Q: A phenylalanine on a strand of FlgD, the basal-body rod modification protein of Enterobacteriaceae, sits among leucines and threonine-rich loops. How does a helical minibinder of 85 residues meet this site?

Target: MAQISTVSGIEKLNTTLGSISGQIDNSQSLQASNLIGHGVMIHGTTVLAGTGSEEGAVTTTTPFGVELQQAADKVTATITDKNGAVVRTIDIGELTAGVHSFTWDGTLTDGSTAPNGSYNVAISASNGGTQLVAQPLQFALVQGVIRGNSGNTLDLGTYGTTTLDEVRQII

Starting binder: SNMTNKELLEELTRTFAEIKAIGVDEETKDAHDELLLLWVRHKQIEREGGSGREIERLKRKLERLLRRARRKLRRVRREHARRNQ

Predicted structure:
Amino acid sequence: MAQISTVSGIEKLNTTLGSISGQIDNSQSLQASNLIGHGVMIHGTTVLAGTGSEEGAVTTTTPFGVELQQAADKVTATITDKNGAVVRTIDIGELTAGVHSFTWDGTLTDGSTAPNGSYNVAISASNGGTQLVAQPLQFALVQGVIRGNSGNTLDLGTYGTTTLDEVRQII
Amino acid sequence: SNMTNKELLEELTRTFAEIKAIGVDEETKDAHDELLLLWVRHKQIEREGGSGREIERLKRKLERLLRRARRKLRRVRREHARRNQ
Repeated sequence: MAQISTVSGIEKLNTTLGSISGQIDNSQSLQASNLIGHGVMIHGTTVLAGTGSEEGAVTTTTPFGVELQQAADKVTATITDKNGAVVRTIDIGELTAGVHSFTWDGTLTDGSTAPNGSYNVAISASNGGTQLVAQPLQFALVQGVIRGNSGNTLDLGTYGTTTLDEVRQII
Repeated sequence: SNMTNKELLEELTRTFAEIKAIGVDEETKDAHDELLLLWVRHKQIEREGGSGREIERLKRKLERLLRRARRKLRRVRREHARRNQ
């Protein structure tokens, strides 16, 4: 629960969505419009990594996450490159039920910096030796709202579209 | 750079819309990913309370990348027009 407290305004947006779920499409459009320019966590496995060419450049990665239906005593993230080779394994440890997000520093297992590009993150979770369902989450930027007959969708640009109900976290 | 955060977001959003209108291929995805990562970095610095000088440096970098992306998108658009005749 406290995992999302680092993003200003997320409780207000989520409360608005919950409190007006039976209201008309105009109310939905107002909630969605407030998301433009915000990052969201949606289902998916993509993580981008990039380091600028200037000396001393910092590696930046897009957030990744996991949604758990129950507490896990062991959670592991495995990062693979575009060829499917494992380049990093992260022992996350224990997590409560719910949504958790993380930032990878872009460091590979061998200590080197990840080449610029797209990566996949796989999440493994267990509790007491029993494997759990773990839904991986990826970052996308809300670029607009598309109005339609059955409600509003969020435009995520090259990552497609989603609905407000599919947003797992706002950052 | 004298761009505000609101102006940067508007320019970024407009550039992303142009990328989507051209269509997703290797070059447009590369441009999108570069800009997205820089926006993520900008937001991280804001959350961490970064210095005004560091924020201005990132804004100028964003402006340069936006100009570079526009030139790249013009080239890709010409290539798509050539293919479609």

A: Its second helix lies across the target's L48, T60, F139 and L141, while its first reaches Q143 and D155, and its third E54. All structures and outcomes here are computational predictions, plausible guesses rather than measured results. Each mutant is compared with the template, the best design so far.

Q: What does R41→Y do in the binder's second helix?

A: It ranks lower. Arginine lies against the target's V58 and T60, whereas tyrosine keeps only T60. A long, flexible, charged side chain may suit this spot better than a rigid ring.

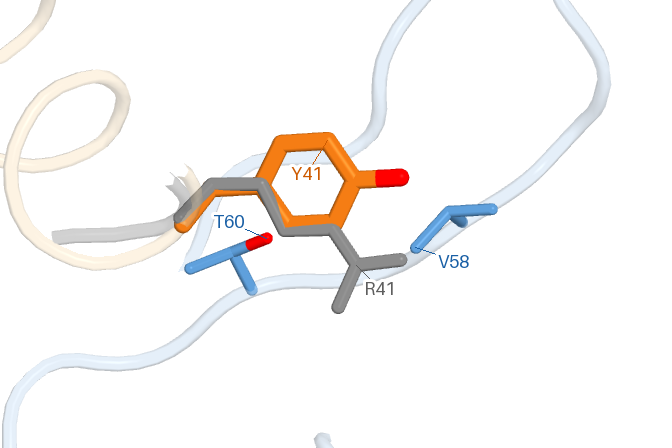
R41→Y near the target's V58 and T60, with the old side chain gray, the new one orange and target residues blue. Only one of the repeated predictions is pictured each time, with dashes for its possible hydrogen bonds; the discussion ignores those that don't recur across predictions.

Q: And next door, V40→A?

A: Predicted affinity is far lower. Valine spans the target's T60 and F139, but alanine reaches only F139, probably leaving a gap in the nonpolar packing.

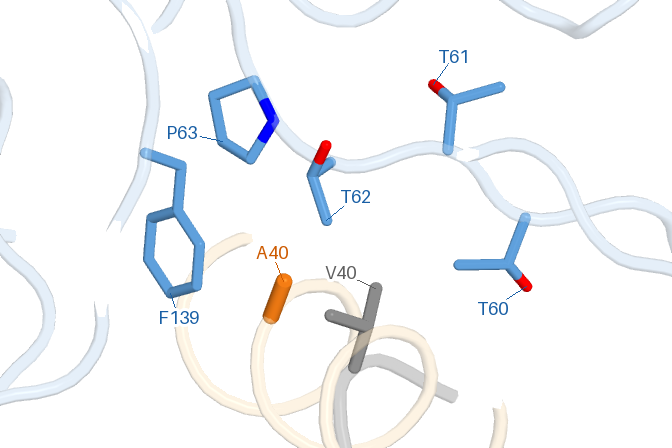
V40→A beside the target's T60 to P63 and F139.

Q: What about L12→Y and I19→M in the first helix, with L36→I and L37→A in the second?

A: This mutant ranks much lower, and the model cannot place it reliably. L12 and I19 only graze the target, but L36 covers its F139 and L141, and L37 its L48, A49, T60 and T61. Changing those two leucines is the likelier cause, though no replacement is isolated.

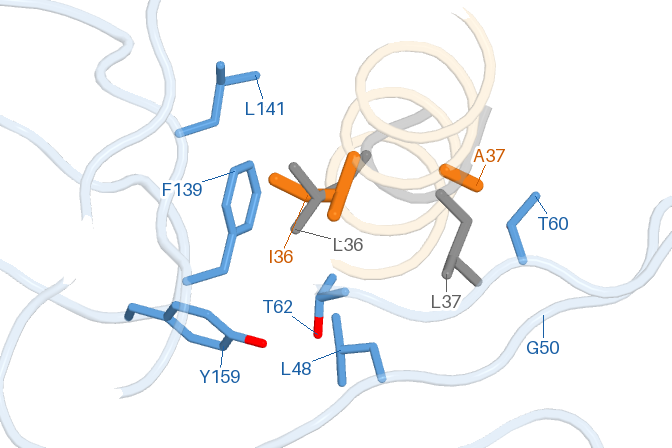
L36→I and L37→A among the target's L48, T60, F139 and L141.

Q: Suppose the first helix takes T13→I and F16→M, and the third R57→Q and K61→Y.

A: Predicted affinity is higher, and this becomes the template. I13 rests on the target's Q143, which threonine only brushed, and M16 adds L141 to the Q143 contact phenylalanine made. Y61 trades a salt bridge with the target's E54 for a hydrogen bond and packing, while Q57, like arginine, holds no lasting contact. Broader packing may explain the gain, but the credit belongs to the group.

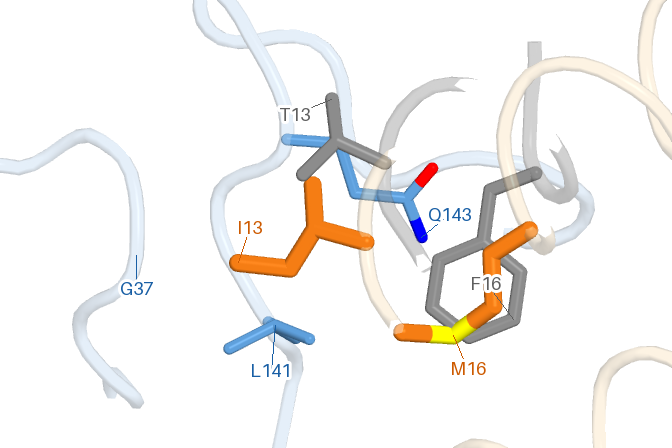
F16→M and T13→I near the target's G37, L141 and Q143.

Q: How do H32→D and L37→Q fare alongside the loop replacements V24→T and G49→R?

A: They rank far lower. H32 hydrogen-bonds to the target's Q143 and T158 and lies along G157 to Y159, while aspartate retains only packing on T158. Q37 gains a hydrogen bond to the target's T60 but loses A49 and T61. T24 lets go of T158, and the binder's position 49 stays unengaged. The binder also shifts, perhaps because polar replacements disturb its seating.

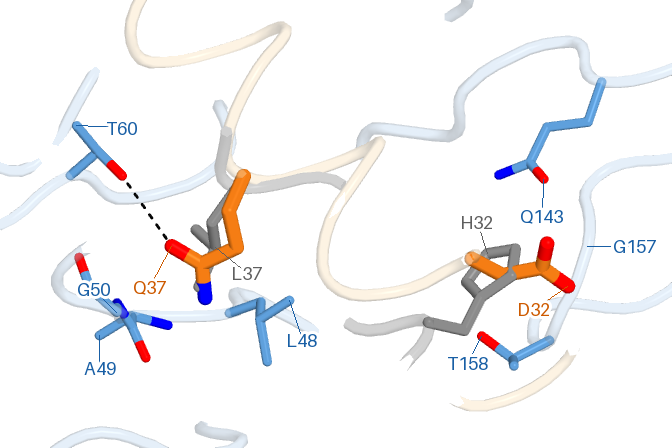
L37→Q and H32→D near the target's L48, T60, Q143 and T158.

Q: What follows from E48→Q in the binder's second helix?

A: Predicted affinity is essentially unchanged, so the template stays. Neither side chain holds a contact with FlgD, and the charge seems to matter little.

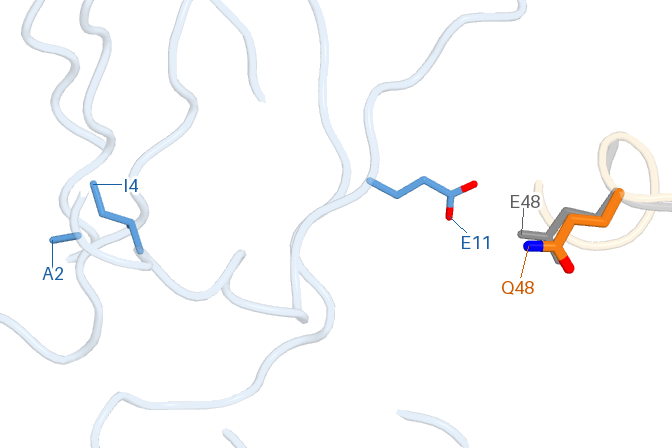
E48→Q with the target's A2, I4 and E11.

Q: Take D33→F, L37→S and R47→L in that helix, plus G49→Y just beyond.

A: The ranking is much lower, with no dependable binding pose. D33 had touched the target's L48 and hydrogen-bonded to Y159, a bond phenylalanine cannot reproduce. Serine is probably too small and polar for L37's patch. The binder's R47 and G49 had no regular contacts, and the individual effects cannot be separated.

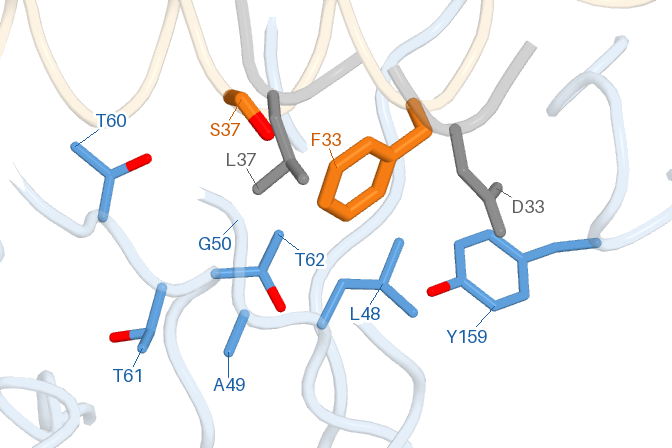
D33→F and L37→S near the target's L48, T60 and Y159.

Q: Does R53→E in the binder's third helix matter?

A: It ranks about level and is not kept. Neither residue engages the target, which fits a charge reversal being tolerated in this template.

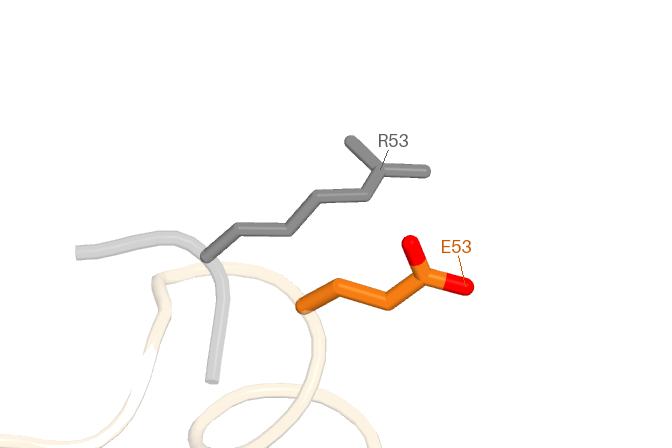
R53→E, with no target residue near enough to draw.

Q: How about V40→I with the binder's E54→K, in the third helix?

A: The pair ranks higher and becomes the template. Isoleucine keeps the target's T60 and F139 and extends to T62 and P63. The binder's position 54 makes no persistent contact before or after. Given the alanine result, fuller packing at 40 is an attractive explanation, though lysine could contribute. The binder's H32 also gains a hydrogen bond to the backbone of the target's L156.

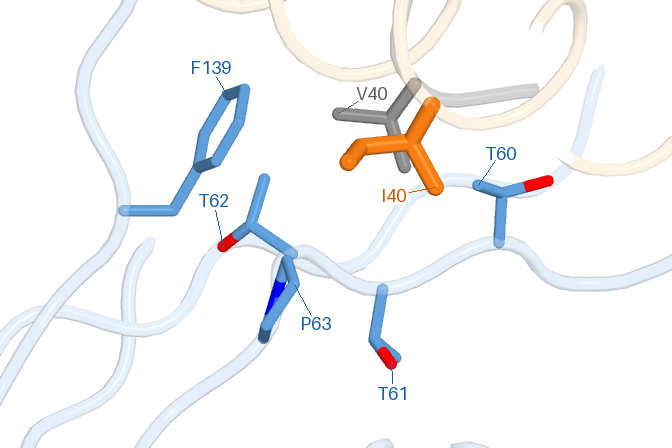
V40→I against the target's T60 to P63 and F139.

Q: What happens with I13→L, H32→T, L37→Y and W39→Y?

A: Predicted affinity is far lower, and the pose becomes uncertain. All these positions touch the target. W39 had hydrogen-bonded to the backbone of its G37 and covered H38, G39, F139, L141 and I171, a spread tyrosine may not match. Threonine probably lacks H32's reach, tyrosine may crowd L37's place, and I13 had rested on L141 and Q143. Any could be responsible.

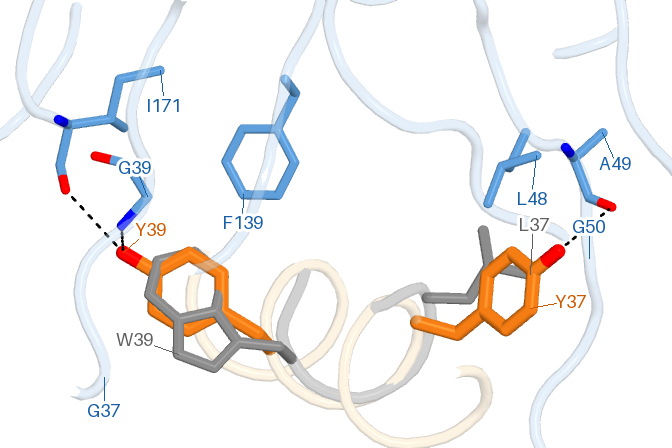
W39→Y and L37→Y near the target's G37, L48, F139 and I171.

Q: And K29→Q with L37→D, both in the second helix?

A: That ranks far lower too, without a trustworthy pose. K29 only skims the target's T158, so suspicion falls on the aspartate, which would put a charge against the target's L48 and A49.

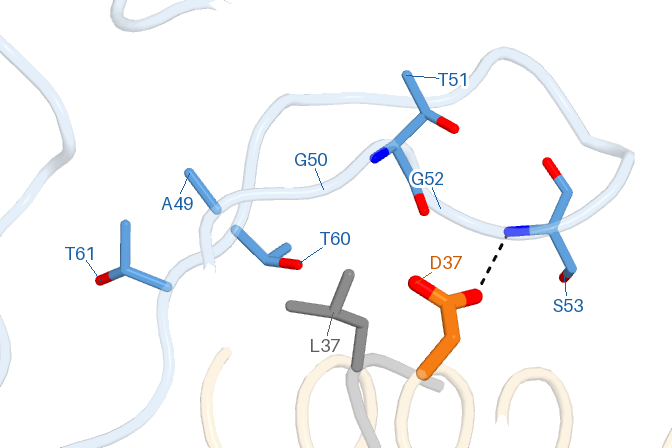
L37→D near the target's A49 to S53, T60 and T61.

Q: What does R53→E do in the present template?

A: This time predicted affinity is much lower. The position still has no stable target contact, yet the binder's K20 and H32 lose hydrogen bonds to the target's backbone, and its L35 leaves L141, although other packing appears. The local contacts don't explain why the same replacement now behaves differently.

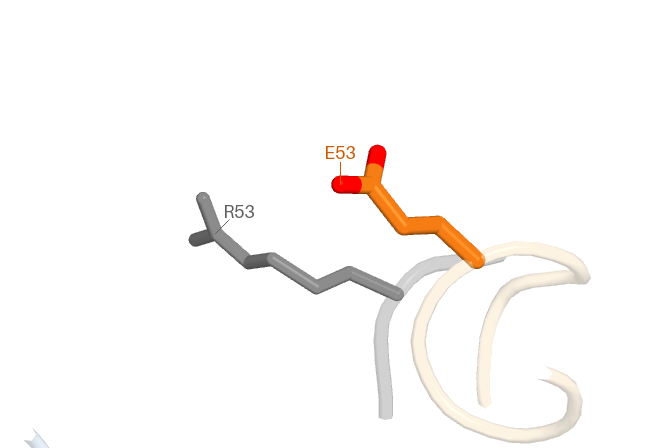
R53→E, with no target residue within drawing range.

Q: What comes of M16→S with L36→I?

A: The mutant ranks far lower. Serine gains a hydrogen bond to the target's Q143, which methionine now only grazes. Isoleucine keeps the target's F139 and L141 but loses L48 and Y159. Branching closer to the backbone may deny it leucine's reach, though serine's share is unknown.

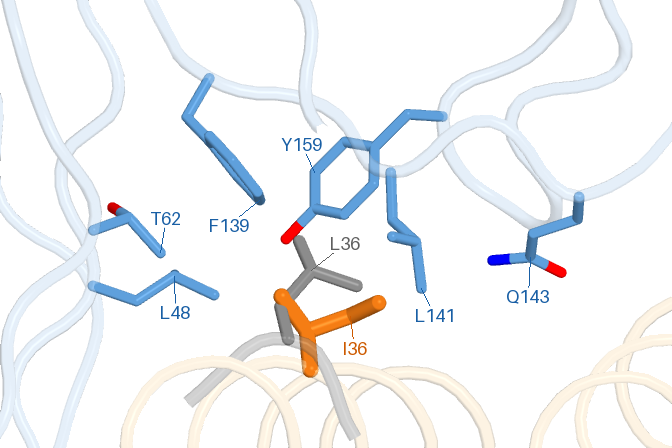
L36→I among the target's L48, F139, L141 and Y159.

Q: How does R41→L compare?

A: Its predicted affinity is lower. Leucine settles on the target's V58, where arginine was only brushing T60, but the binder's K20 and H32 lose bonds to the target's backbone. As with tyrosine, removing the positive charge may cost something near the target's acidic E54.

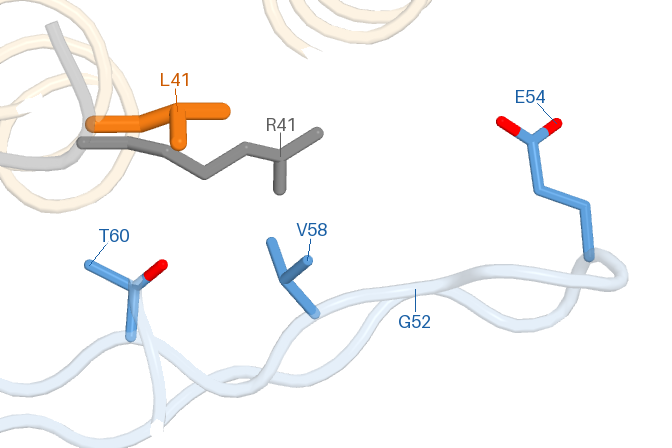
R41→L near the target's G52, E54, V58 and T60.

Q: And T28→V, early in the second helix?

A: It ranks higher and becomes the template. Both residues only graze the target's T158, so direct contact doesn't explain the gain. Swapping a hydroxyl for a methyl may steady the helix or its seating. Farther off, the binder's R41 meets the target's T60, Q57 meets E54, and Y61 hydrogen-bonds to the backbone of S53.

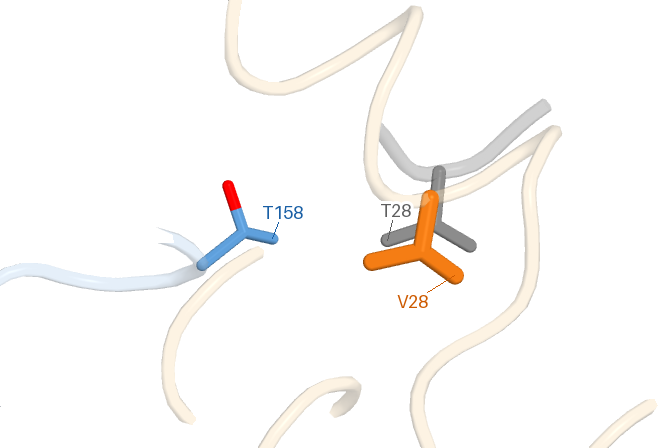
T28→V beside the target's T158.

Q: What if M16→F and I40→V restore starting residues, together with R53→E and Y61→R?

A: Predicted affinity stays about the same, and the template stands. Valine loses the target's P63, R61 gives up tyrosine's hydrogen bonds to the target's S53 and E54, and the binder's E53 loses a faint touch on E55. Position 16 grazes Q143 either way. Either these contacts matter little here or the effects offset each other.

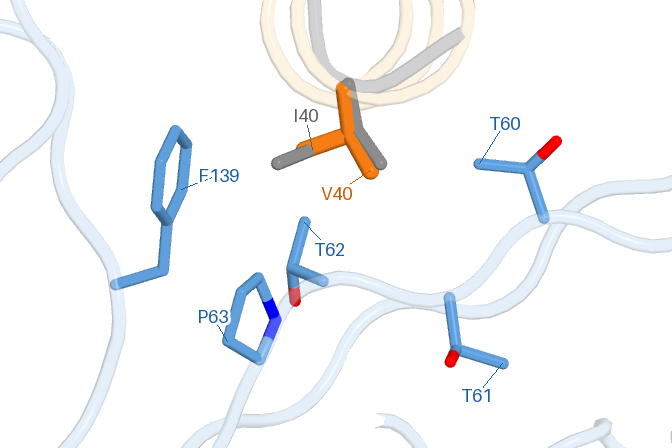
I40→V beside the target's T60 to P63 and F139.

Q: And Y61→R with T15→I in the first helix?

A: The ranking hardly moves, so neither is kept. Position 15 makes no sustained contact, and R61 only skims the target's G52 and E54. The binder's R41 also loses a salt bridge to that E54, suggesting that these bonds are dispensable.

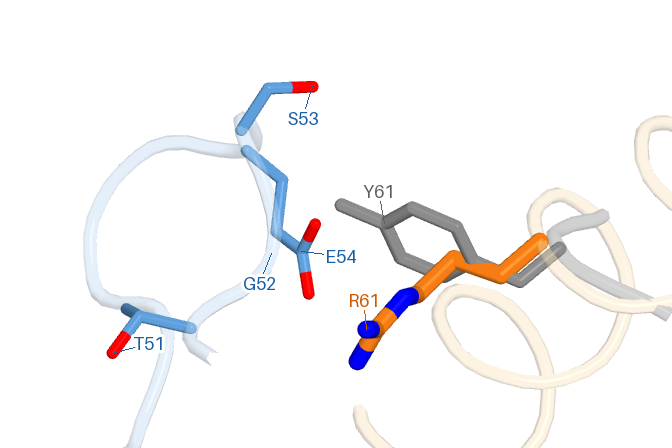
Y61→R near the target's T51 to E54.

Q: Which design is best overall?

A: The one carrying T13→I, F16→M, T28→V, V40→I, E54→K, R57→Q and K61→Y. It ranks far higher than the start, and its interface is predicted with confidence.

Final binder: SNMTNKELLEELIRTMAEIKAIGVDEEVKDAHDELLLLWIRHKQIEREGGSGRKIEQLKRYLERLLRRARRKLRRVRREHARRNQ

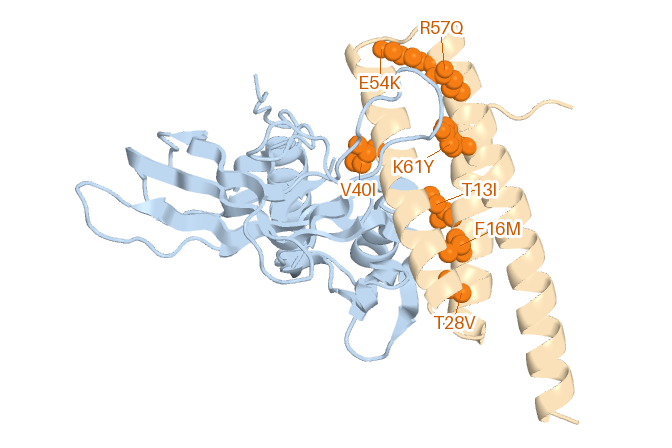
The final complex, with the target pale blue, the binder pale orange and side chains that differ from the start as orange spheres.

Q: So what does this target want from a binder?

A: The predictions favor a nonpolar face on the second helix: leucines at 36 and 37 over the target's L48, T60, F139 and L141, tryptophan at 39 reaching G37 and I171, and isoleucine or valine at 40. Around it, they favor H32 and K20 bonding to the target's L156 to G160 stretch, I13 on L141 and Q143, valine at 28 and arginine at 41. Position 61 accepts tyrosine or arginine.

They argue against alanine at 40 and tyrosine or leucine at 41. Every mutant replacing H32, L36, L37 or W39 ranks far lower, though always with other changes present. Even a position without contacts, such as the binder's 53, can be harmless to change in one template and costly in another.